Biochemist: The target is adenosylcobinamide kinase from Christensenella.

Target sequence: MGNILFITGGARSGKSSHAEEIARQYRDVAYIATGIVTDDEMKLRVQRHQEQRPQEWTTYEEPYDIARVIRSHSHETYLIDCVTVYITNLLLKEKENWDSDILERSEQMQLENAVEKKIRELVLAMKECGGNFIVVSNEVGLGLVPAYPLGRVFRDAVGRANQMIAAEAAQVYLSVSGVLLPLKGKEEEI

Starting minibinder: HEQSVYEAWLVAYGFRNYLEDNPELKENGKEFSEKEILAKLQEIAKEKGYDIEVTPKNFSSMFFLLEQLEILEQVEPDEDGTPMFRPL

Backbone model:
Amino acid sequence: MGNILFITGGARSGKSSHAEEIARQYRDVAYIATGIVTDDEMKLRVQRHQEQRPQEWTTYEEPYDIARVIRSHSHETYLIDCVTVYITNLLLKEKENWDSDILERSEQMQLENAVEKKIRELVLAMKECGGNFIVVSNEVGLGLVPAYPLGRVFRDAVGRANQMIAAEAAQVYLSVSGVLLPLKGKEEEI
Amino acid sequence: HEQSVYEAWLVAYGFRNYLEDNPELKENGKEFSEKEILAKLQEIAKEKGYDIEVTPKNFSSMFFLLEQLEILEQVEPDEDGTPMFRPL
């Protein structure tokens, strides 16, 4: 039902810029920002970034429930930037002991299950609702091993989320050094 | 708990502002130790009057947030094996 285009890549790989460039091909774009807007100074910085986008785009600030936004609206195209910050938000919200660096195995499983549930809800919303979904995430597992348990949980959660989204995507790209490499789906015929 | 997560984001953005106000740190390739990052986060939280207490016990959650916001990235540890980080 919905068409998913998935872009993943490392930090500073150009993935957000490429996703925005693709979204500009459409007139009715809902931009779903997953970052938390926290105080007046930071809100101003977020607002200035929004003002650099096409004026006809609608912006939703939704750190915790992207699926709700998709199901509540009827846009031609959704740009979701990004799944990685979304998972960050979910993990930090779900972590019971914010003031501790220690994660018990049961807590790790609970965090992973909570994230998986939210990602499954997101994928179902994109599949069941009409439209184009441009989804941005990070590629994890190719860098240094995270120094801390939460970083390792995050790496595993993002890896699984990326697999879940990519499995349902019509097109998958890897952004490397400002270049998109197609990994799945058909390019334009030559 | 939600207030603590919210203030963690405030402190993390405060660290981003610190780097933006001191661009030579990124330009010179400054590598921060855990201790240096922790001290600056504590200074930001105190200066802004936030209720969150940034401690060695919750540092990994704070650093996790800094990394995911692409404010800092982990680099090779120092000679003692201490994790090191640089501005993005």

Structural biologist: Every structure here is predicted, and every verdict on binding is drawn from those models rather than from measurement.

Biochemist: How does S61D, in the binder's fourth helix, compare with the start?

Structural biologist: It scores about level, so the start remains the incumbent, the design to beat. S61 rests against the target's W98, whereas the aspartate meets the target's Y148. The whole binder sits differently, which makes it hard to judge the added charge on its own.

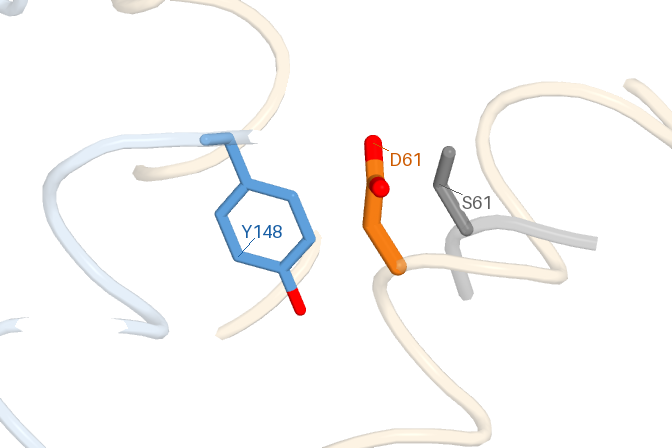
S61D beside target Y148, with the old binder overlaid on the new pose, the old side chain gray, the new one orange and target residues blue. Dashes in these pictures mark polar contacts in a single prediction; the text counts only contacts that most of the models share.

Biochemist: What about H1S, at the binder's N-terminus?

Structural biologist: That is predicted to improve binding greatly, and the mutant becomes the incumbent. The histidine lies against target W98 and hydrogen-bonds to the backbone of target K93 and K95. The serine instead uses its own backbone to bond with target E96. Nearby, binder E2 and V5 gain contact with target Y64, and V5 also reaches K93, although the salt bridge from binder E20 to target R45 goes. A smaller first residue may let the beginning of helix 1 settle more snugly.

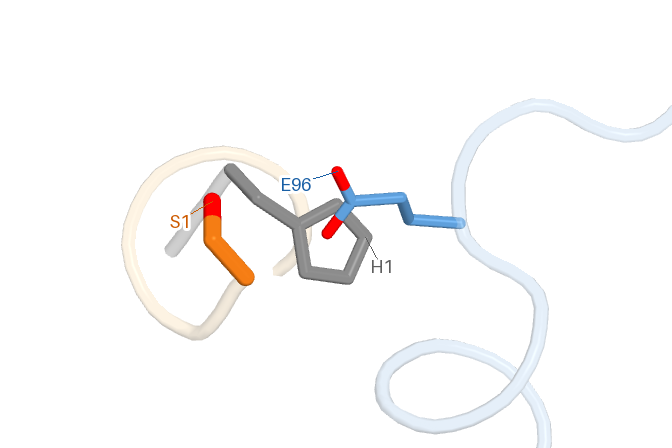
H1S and target E96, with the old binder overlaid on the new pose.

Biochemist: With S1 in place, what does F85L do in strand 3?

Structural biologist: It is predicted to be harmless but no help, so F85 stays. Neither side chain holds a consistent contact with the target here, which may be why the aromatic ring seems dispensable.

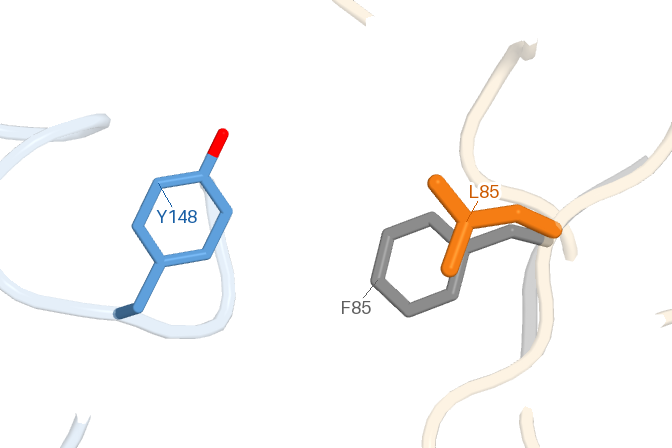
F85L, shown with target Y148.

Biochemist: And K57N, in the loop before helix 4?

Structural biologist: This mutant scores below the incumbent and is set aside. The lysine only grazes target N97, W98 and D99, while the asparagine hydrogen-bonds to the D99 backbone and sits against D99 and S100. Those added contacts do not explain the decline. Farther off, binder R16 loses its salt bridge with target E41, but that also happens in F85L without penalty.

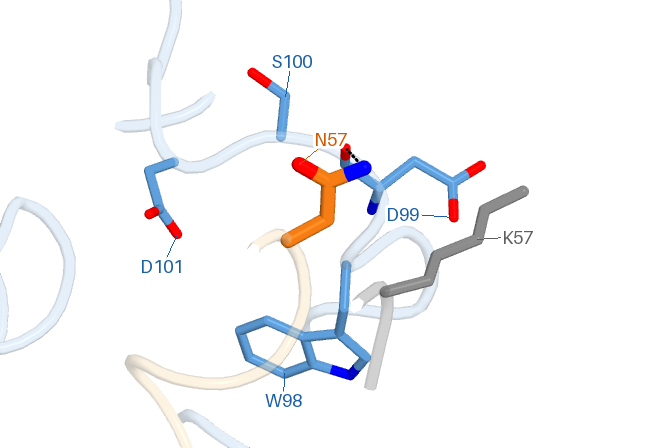
K57N alongside target W98, D99, S100 and D101.

Biochemist: How does F64S fare in helix 4?

Structural biologist: It is a far poorer predicted binder, so the incumbent stands. The phenylalanine covers a largely hydrophobic patch made of target T88, L92, L150, G151 and F154. With serine there, the binder cannot be placed reliably, leaving no new contacts to interpret. A small polar side chain probably removes an anchor that helps seat the helix.

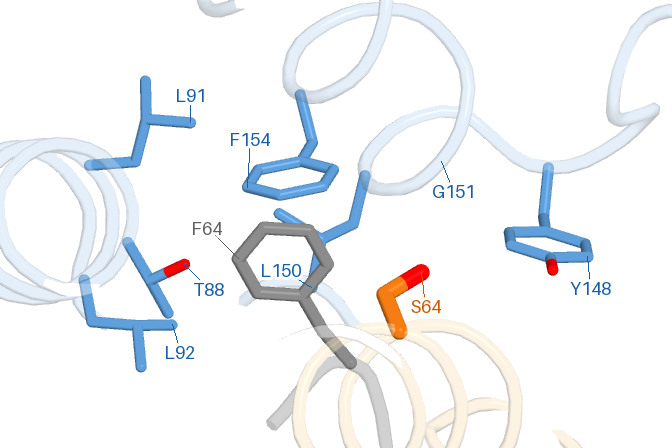
F64S with the target patch that includes T88, L92, L150 and F154.

Biochemist: What happens with E7F, in helix 1?

Structural biologist: Predicted binding is essentially unchanged, and E7 is retained. Neither glutamate nor phenylalanine engages the target steadily from this position. Extra hydrophobic surface presumably offers little when it has no partner to bury it.

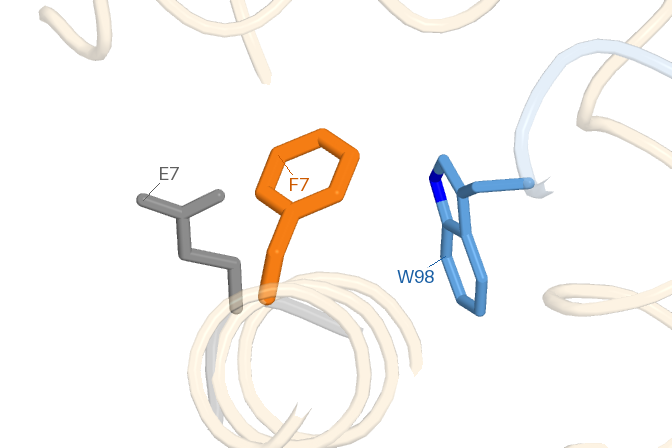
E7F, shown with target W98.

Biochemist: Farther along that helix, what about N17F?

Structural biologist: The substitution is predicted to impair binding and is not kept. N17 just brushes target L44, whereas the ring lies against target E41, M42 and R45. Meanwhile binder Y13 loses its hydrogen bond to the backbone of target I36 and its contact with T38. My inference is that a bulky nonpolar group suits this partly charged surface poorly, despite touching more of it.

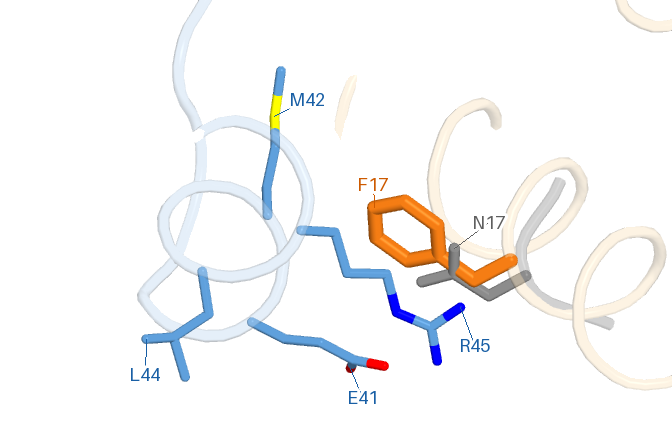
N17F among target E41, M42, L44 and R45.

Biochemist: Where does Q68F, in helix 4, come out?

Structural biologist: It scores below the incumbent, so Q68 stays. The glutamine contacts target T88 and F154. The phenylalanine keeps F154 but trades T88 for T84 and V85, and binder W9 loses its packing against target N89. Since W9 also uses V85, the new ring may be crowding a surface that is already occupied.

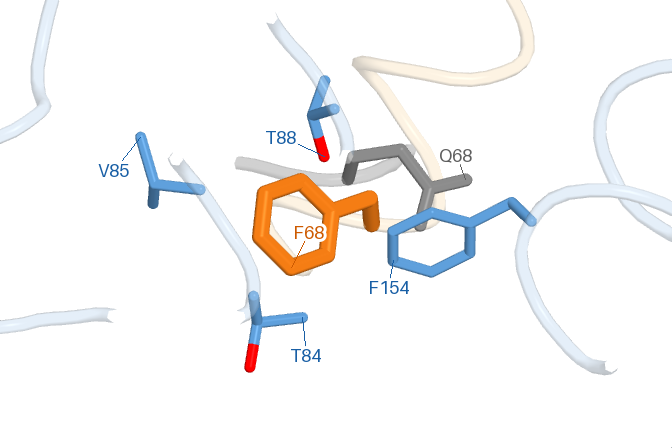
Q68F with target T84, V85, T88 and F154.

Biochemist: What does the model make of W9F, in helix 1?

Structural biologist: That one is predicted to be very harmful, and the tryptophan is retained. W9 fits against target G35, I36, V85 and N89, and hydrogen-bonds to N89. Phenylalanine reaches only I36 and T38. It is smaller and lacks the indole NH, so both reach and hydrogen bonding could matter, though this mutant cannot separate them.

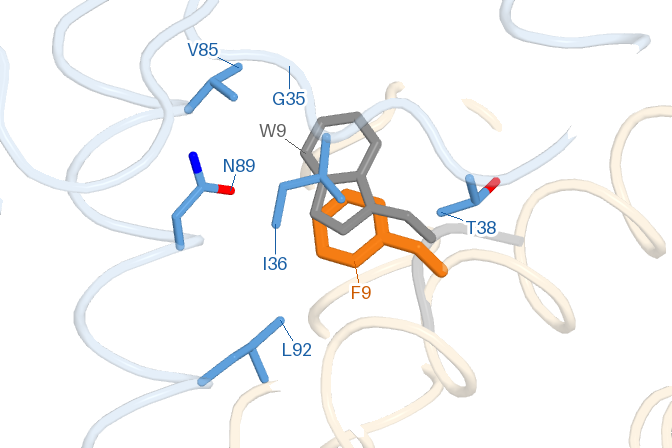
W9F amid target G35, I36, T38, V85 and N89.

Biochemist: And Y6F, a turn earlier?

Structural biologist: It gives a poorer predicted binder and is dropped. Y6 touches target I36 and T38, while phenylalanine keeps only T38. A hydrogen bond from binder Y50 to target D40 also disappears. The hydroxyl appears useful, but the contacts do not show exactly why, as Y6 makes no hydrogen bond to the target in the incumbent.

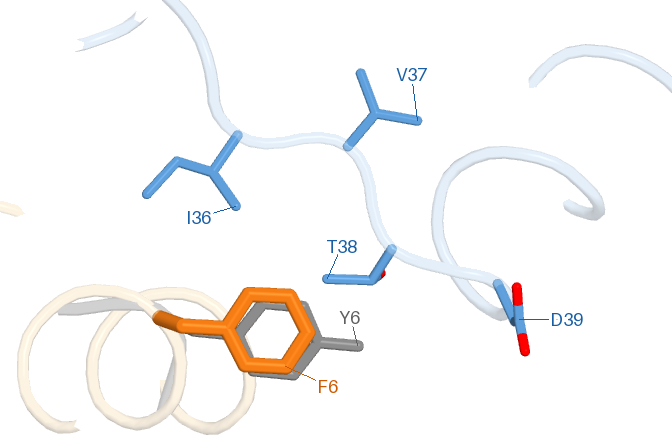
Y6F next to target I36, V37, T38 and D39.

Biochemist: Back in helix 4, how does L65F do?

Structural biologist: It scores far below the incumbent, which is left as it is. The leucine contacts target L92, and the phenylalanine adds T88. The local contacts alone do not account for so large a drop. One possibility is that the rigid ring takes up too much room for helix 4 to sit comfortably.

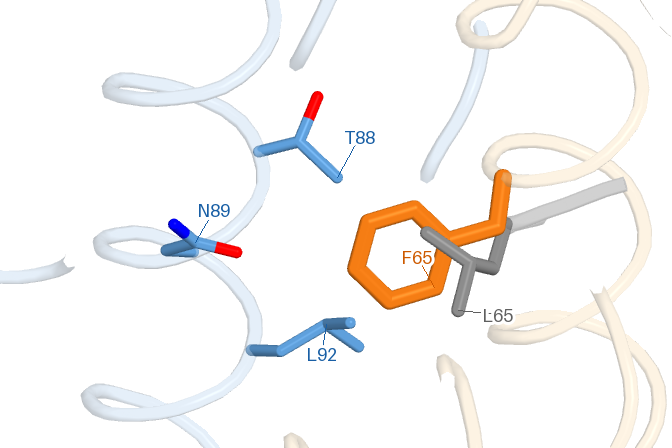
L65F facing target T88, N89 and L92.

Biochemist: Next door, what is the result of F64L?

Structural biologist: This substitution is predicted to be helpful, making H1S+F64L the incumbent. Leucine keeps the contacts with target T88, L150 and F154 while giving up L92 and G151. Elsewhere, binder Y13 gains target M42, and binder N17 hydrogen-bonds to target E41. Taken with F64S, this suggests that the site needs a substantial hydrophobic group, and that a branched aliphatic one fits better than a flat ring.

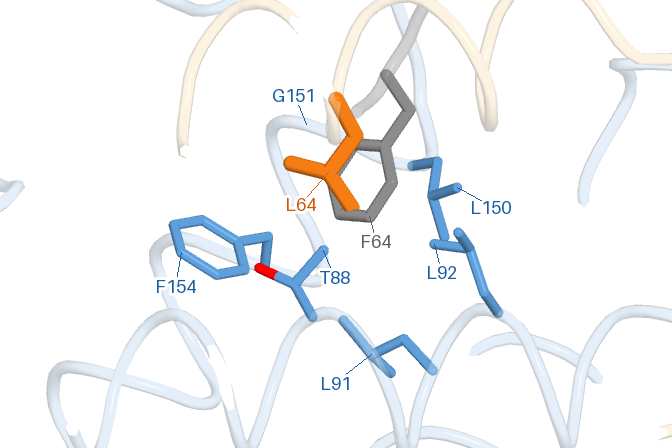
F64L with target T88, L92, L150, G151 and F154.

Biochemist: On that background, what about F59L, at the start of helix 4?

Structural biologist: The prediction hardly moves, and F59 is kept. The ring leans on target Y148, while leucine finds no lasting partner. Binder E34 also loses its hydrogen bond to Y148, but binder E67 now bonds to that tyrosine and lies against it, which may compensate.

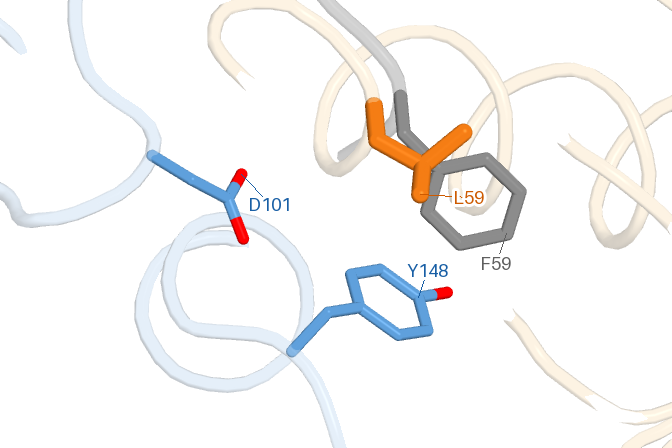
F59L, shown with target D101 and Y148.

Biochemist: How does Y13D, in helix 1, compare?

Structural biologist: It is predicted to be harmless, with no gain to carry forward. The tyrosine hydrogen-bonds to the backbone of target I36 and contacts T38 and M42. Aspartate still touches M42 and forms its own hydrogen bond to T38. One polar contact apparently stands in for another, so the ring seems optional.

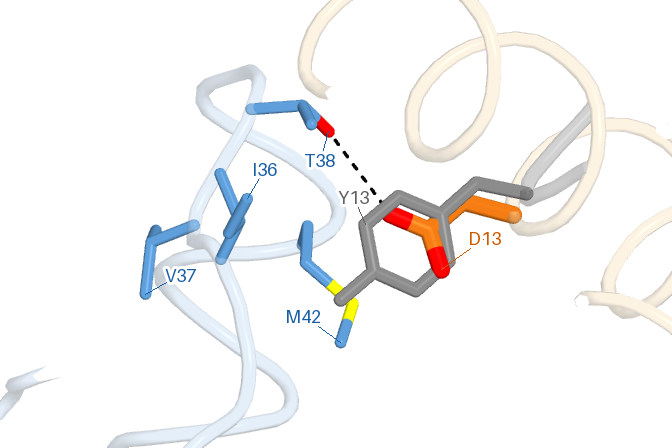
Y13D near target I36, V37, T38 and M42.

Biochemist: What comes of V5K, early in the same helix?

Structural biologist: It is predicted to impair binding severely, so V5 stays. Valine nestles among target I36, Y64, N89, L92 and K93. Lysine instead lies along target W98 and hydrogen-bonds to the backbone of L92, K93 and K95. Binder E2 also loses its hold on target Y64 and K93, salt bridge included. The long, charged side chain probably cannot use the valine's niche, and its new bonds seem a poor exchange.

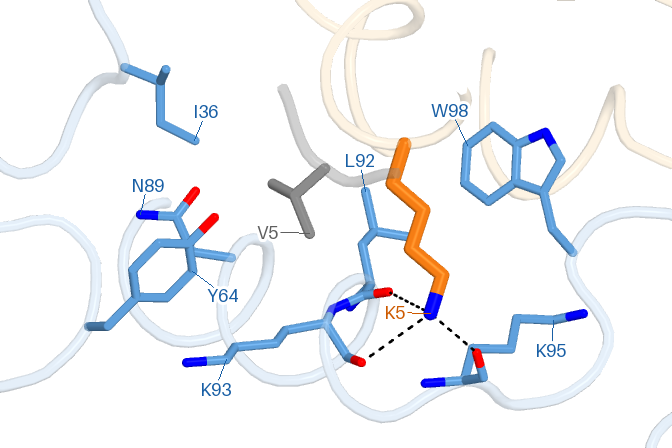
V5K with target I36, Y64, L92, K93, K95 and W98.

Biochemist: And L65V, in helix 4?

Structural biologist: That mutant is a better predicted binder and takes over as the incumbent. Where leucine presses on target L92, valine only skims T88 and L92. Nearby, the backbones of binder P56 and K57 gain hydrogen bonds to target S100, while binder S60 loses one to target D101. Less bulk may let the helix and its preceding loop settle better, a reading that also fits L65F.

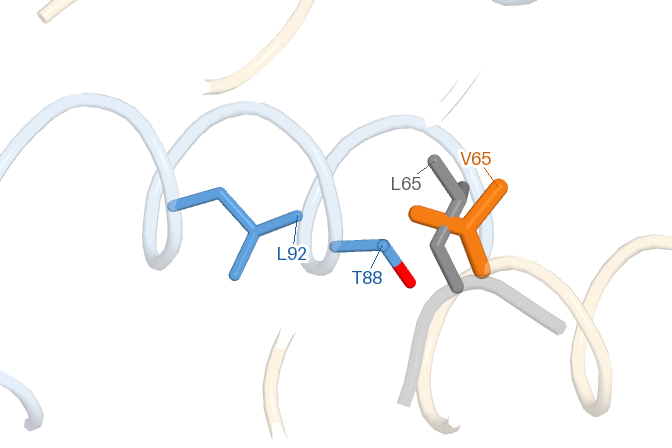
L65V facing target T88 and L92.

Biochemist: What does E34D do in helix 3?

Structural biologist: It scores on a par with the incumbent, so E34 remains. Both carboxylates hydrogen-bond to target Y148, and the shorter aspartate also rests against it. Binder K57 shifts its backbone bonding from target S100 to W98. Either acid seems able to serve the tyrosine.

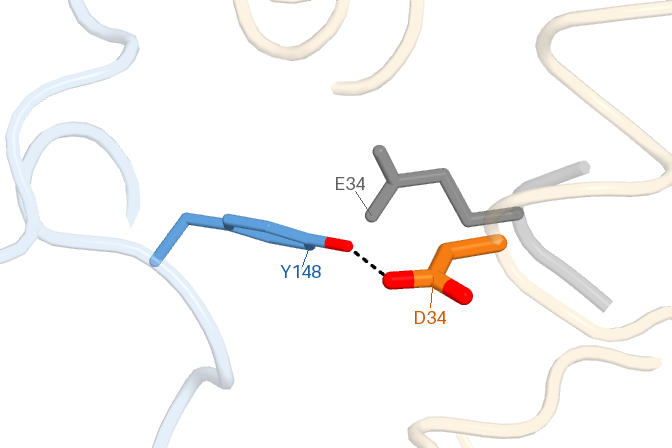
E34D beside target Y148.

Biochemist: Which design comes out on top overall?

Structural biologist: H1S+F64L+L65V, a far better predicted binder than the start, with a confidently modelled interface.

Its sequence is: SEQSVYEAWLVAYGFRNYLEDNPELKENGKEFSEKEILAKLQEIAKEKGYDIEVTPKNFSSMFLVLEQLEILEQVEPDEDGTPMFRPL

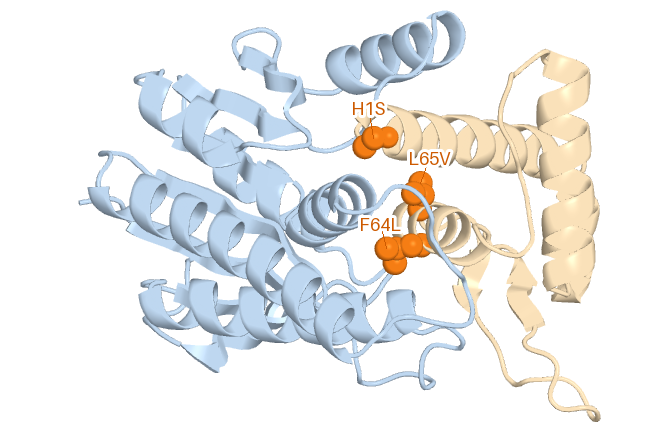
The whole final complex, with the target pale blue, the binder pale orange and the side chains changed by H1S+F64L+L65V as orange spheres.

Biochemist: So what does this target want from a binder?

Structural biologist: The predictions favor closely fitted hydrophobic anchors on two binder helices. Helix 1 supplies a compact V5 among target I36, Y64 and L92, and W9, which spans target G35, I36 and V85 and hydrogen-bonds to N89. Around them, serine is preferred to histidine at binder position 1, and tyrosine to phenylalanine at 6. On helix 4, the models favor leucine at 64 against target T88, L150 and F154, with a small valine at 65 and glutamine at 68.

At the edges, they favor polar contacts, such as binder N17 with target E41 and R45, and the backbone around binder K57 with target S100. Binder positions 7, 13, 34, 59 and 85 tolerate the substitutions tried. The predictions argue most strongly against lysine at 5, serine at 64 and phenylalanine at 9 or 65. They also disfavor phenylalanine at 17 or 68 and asparagine at 57, even though each touches more of the target than the residue it replaces.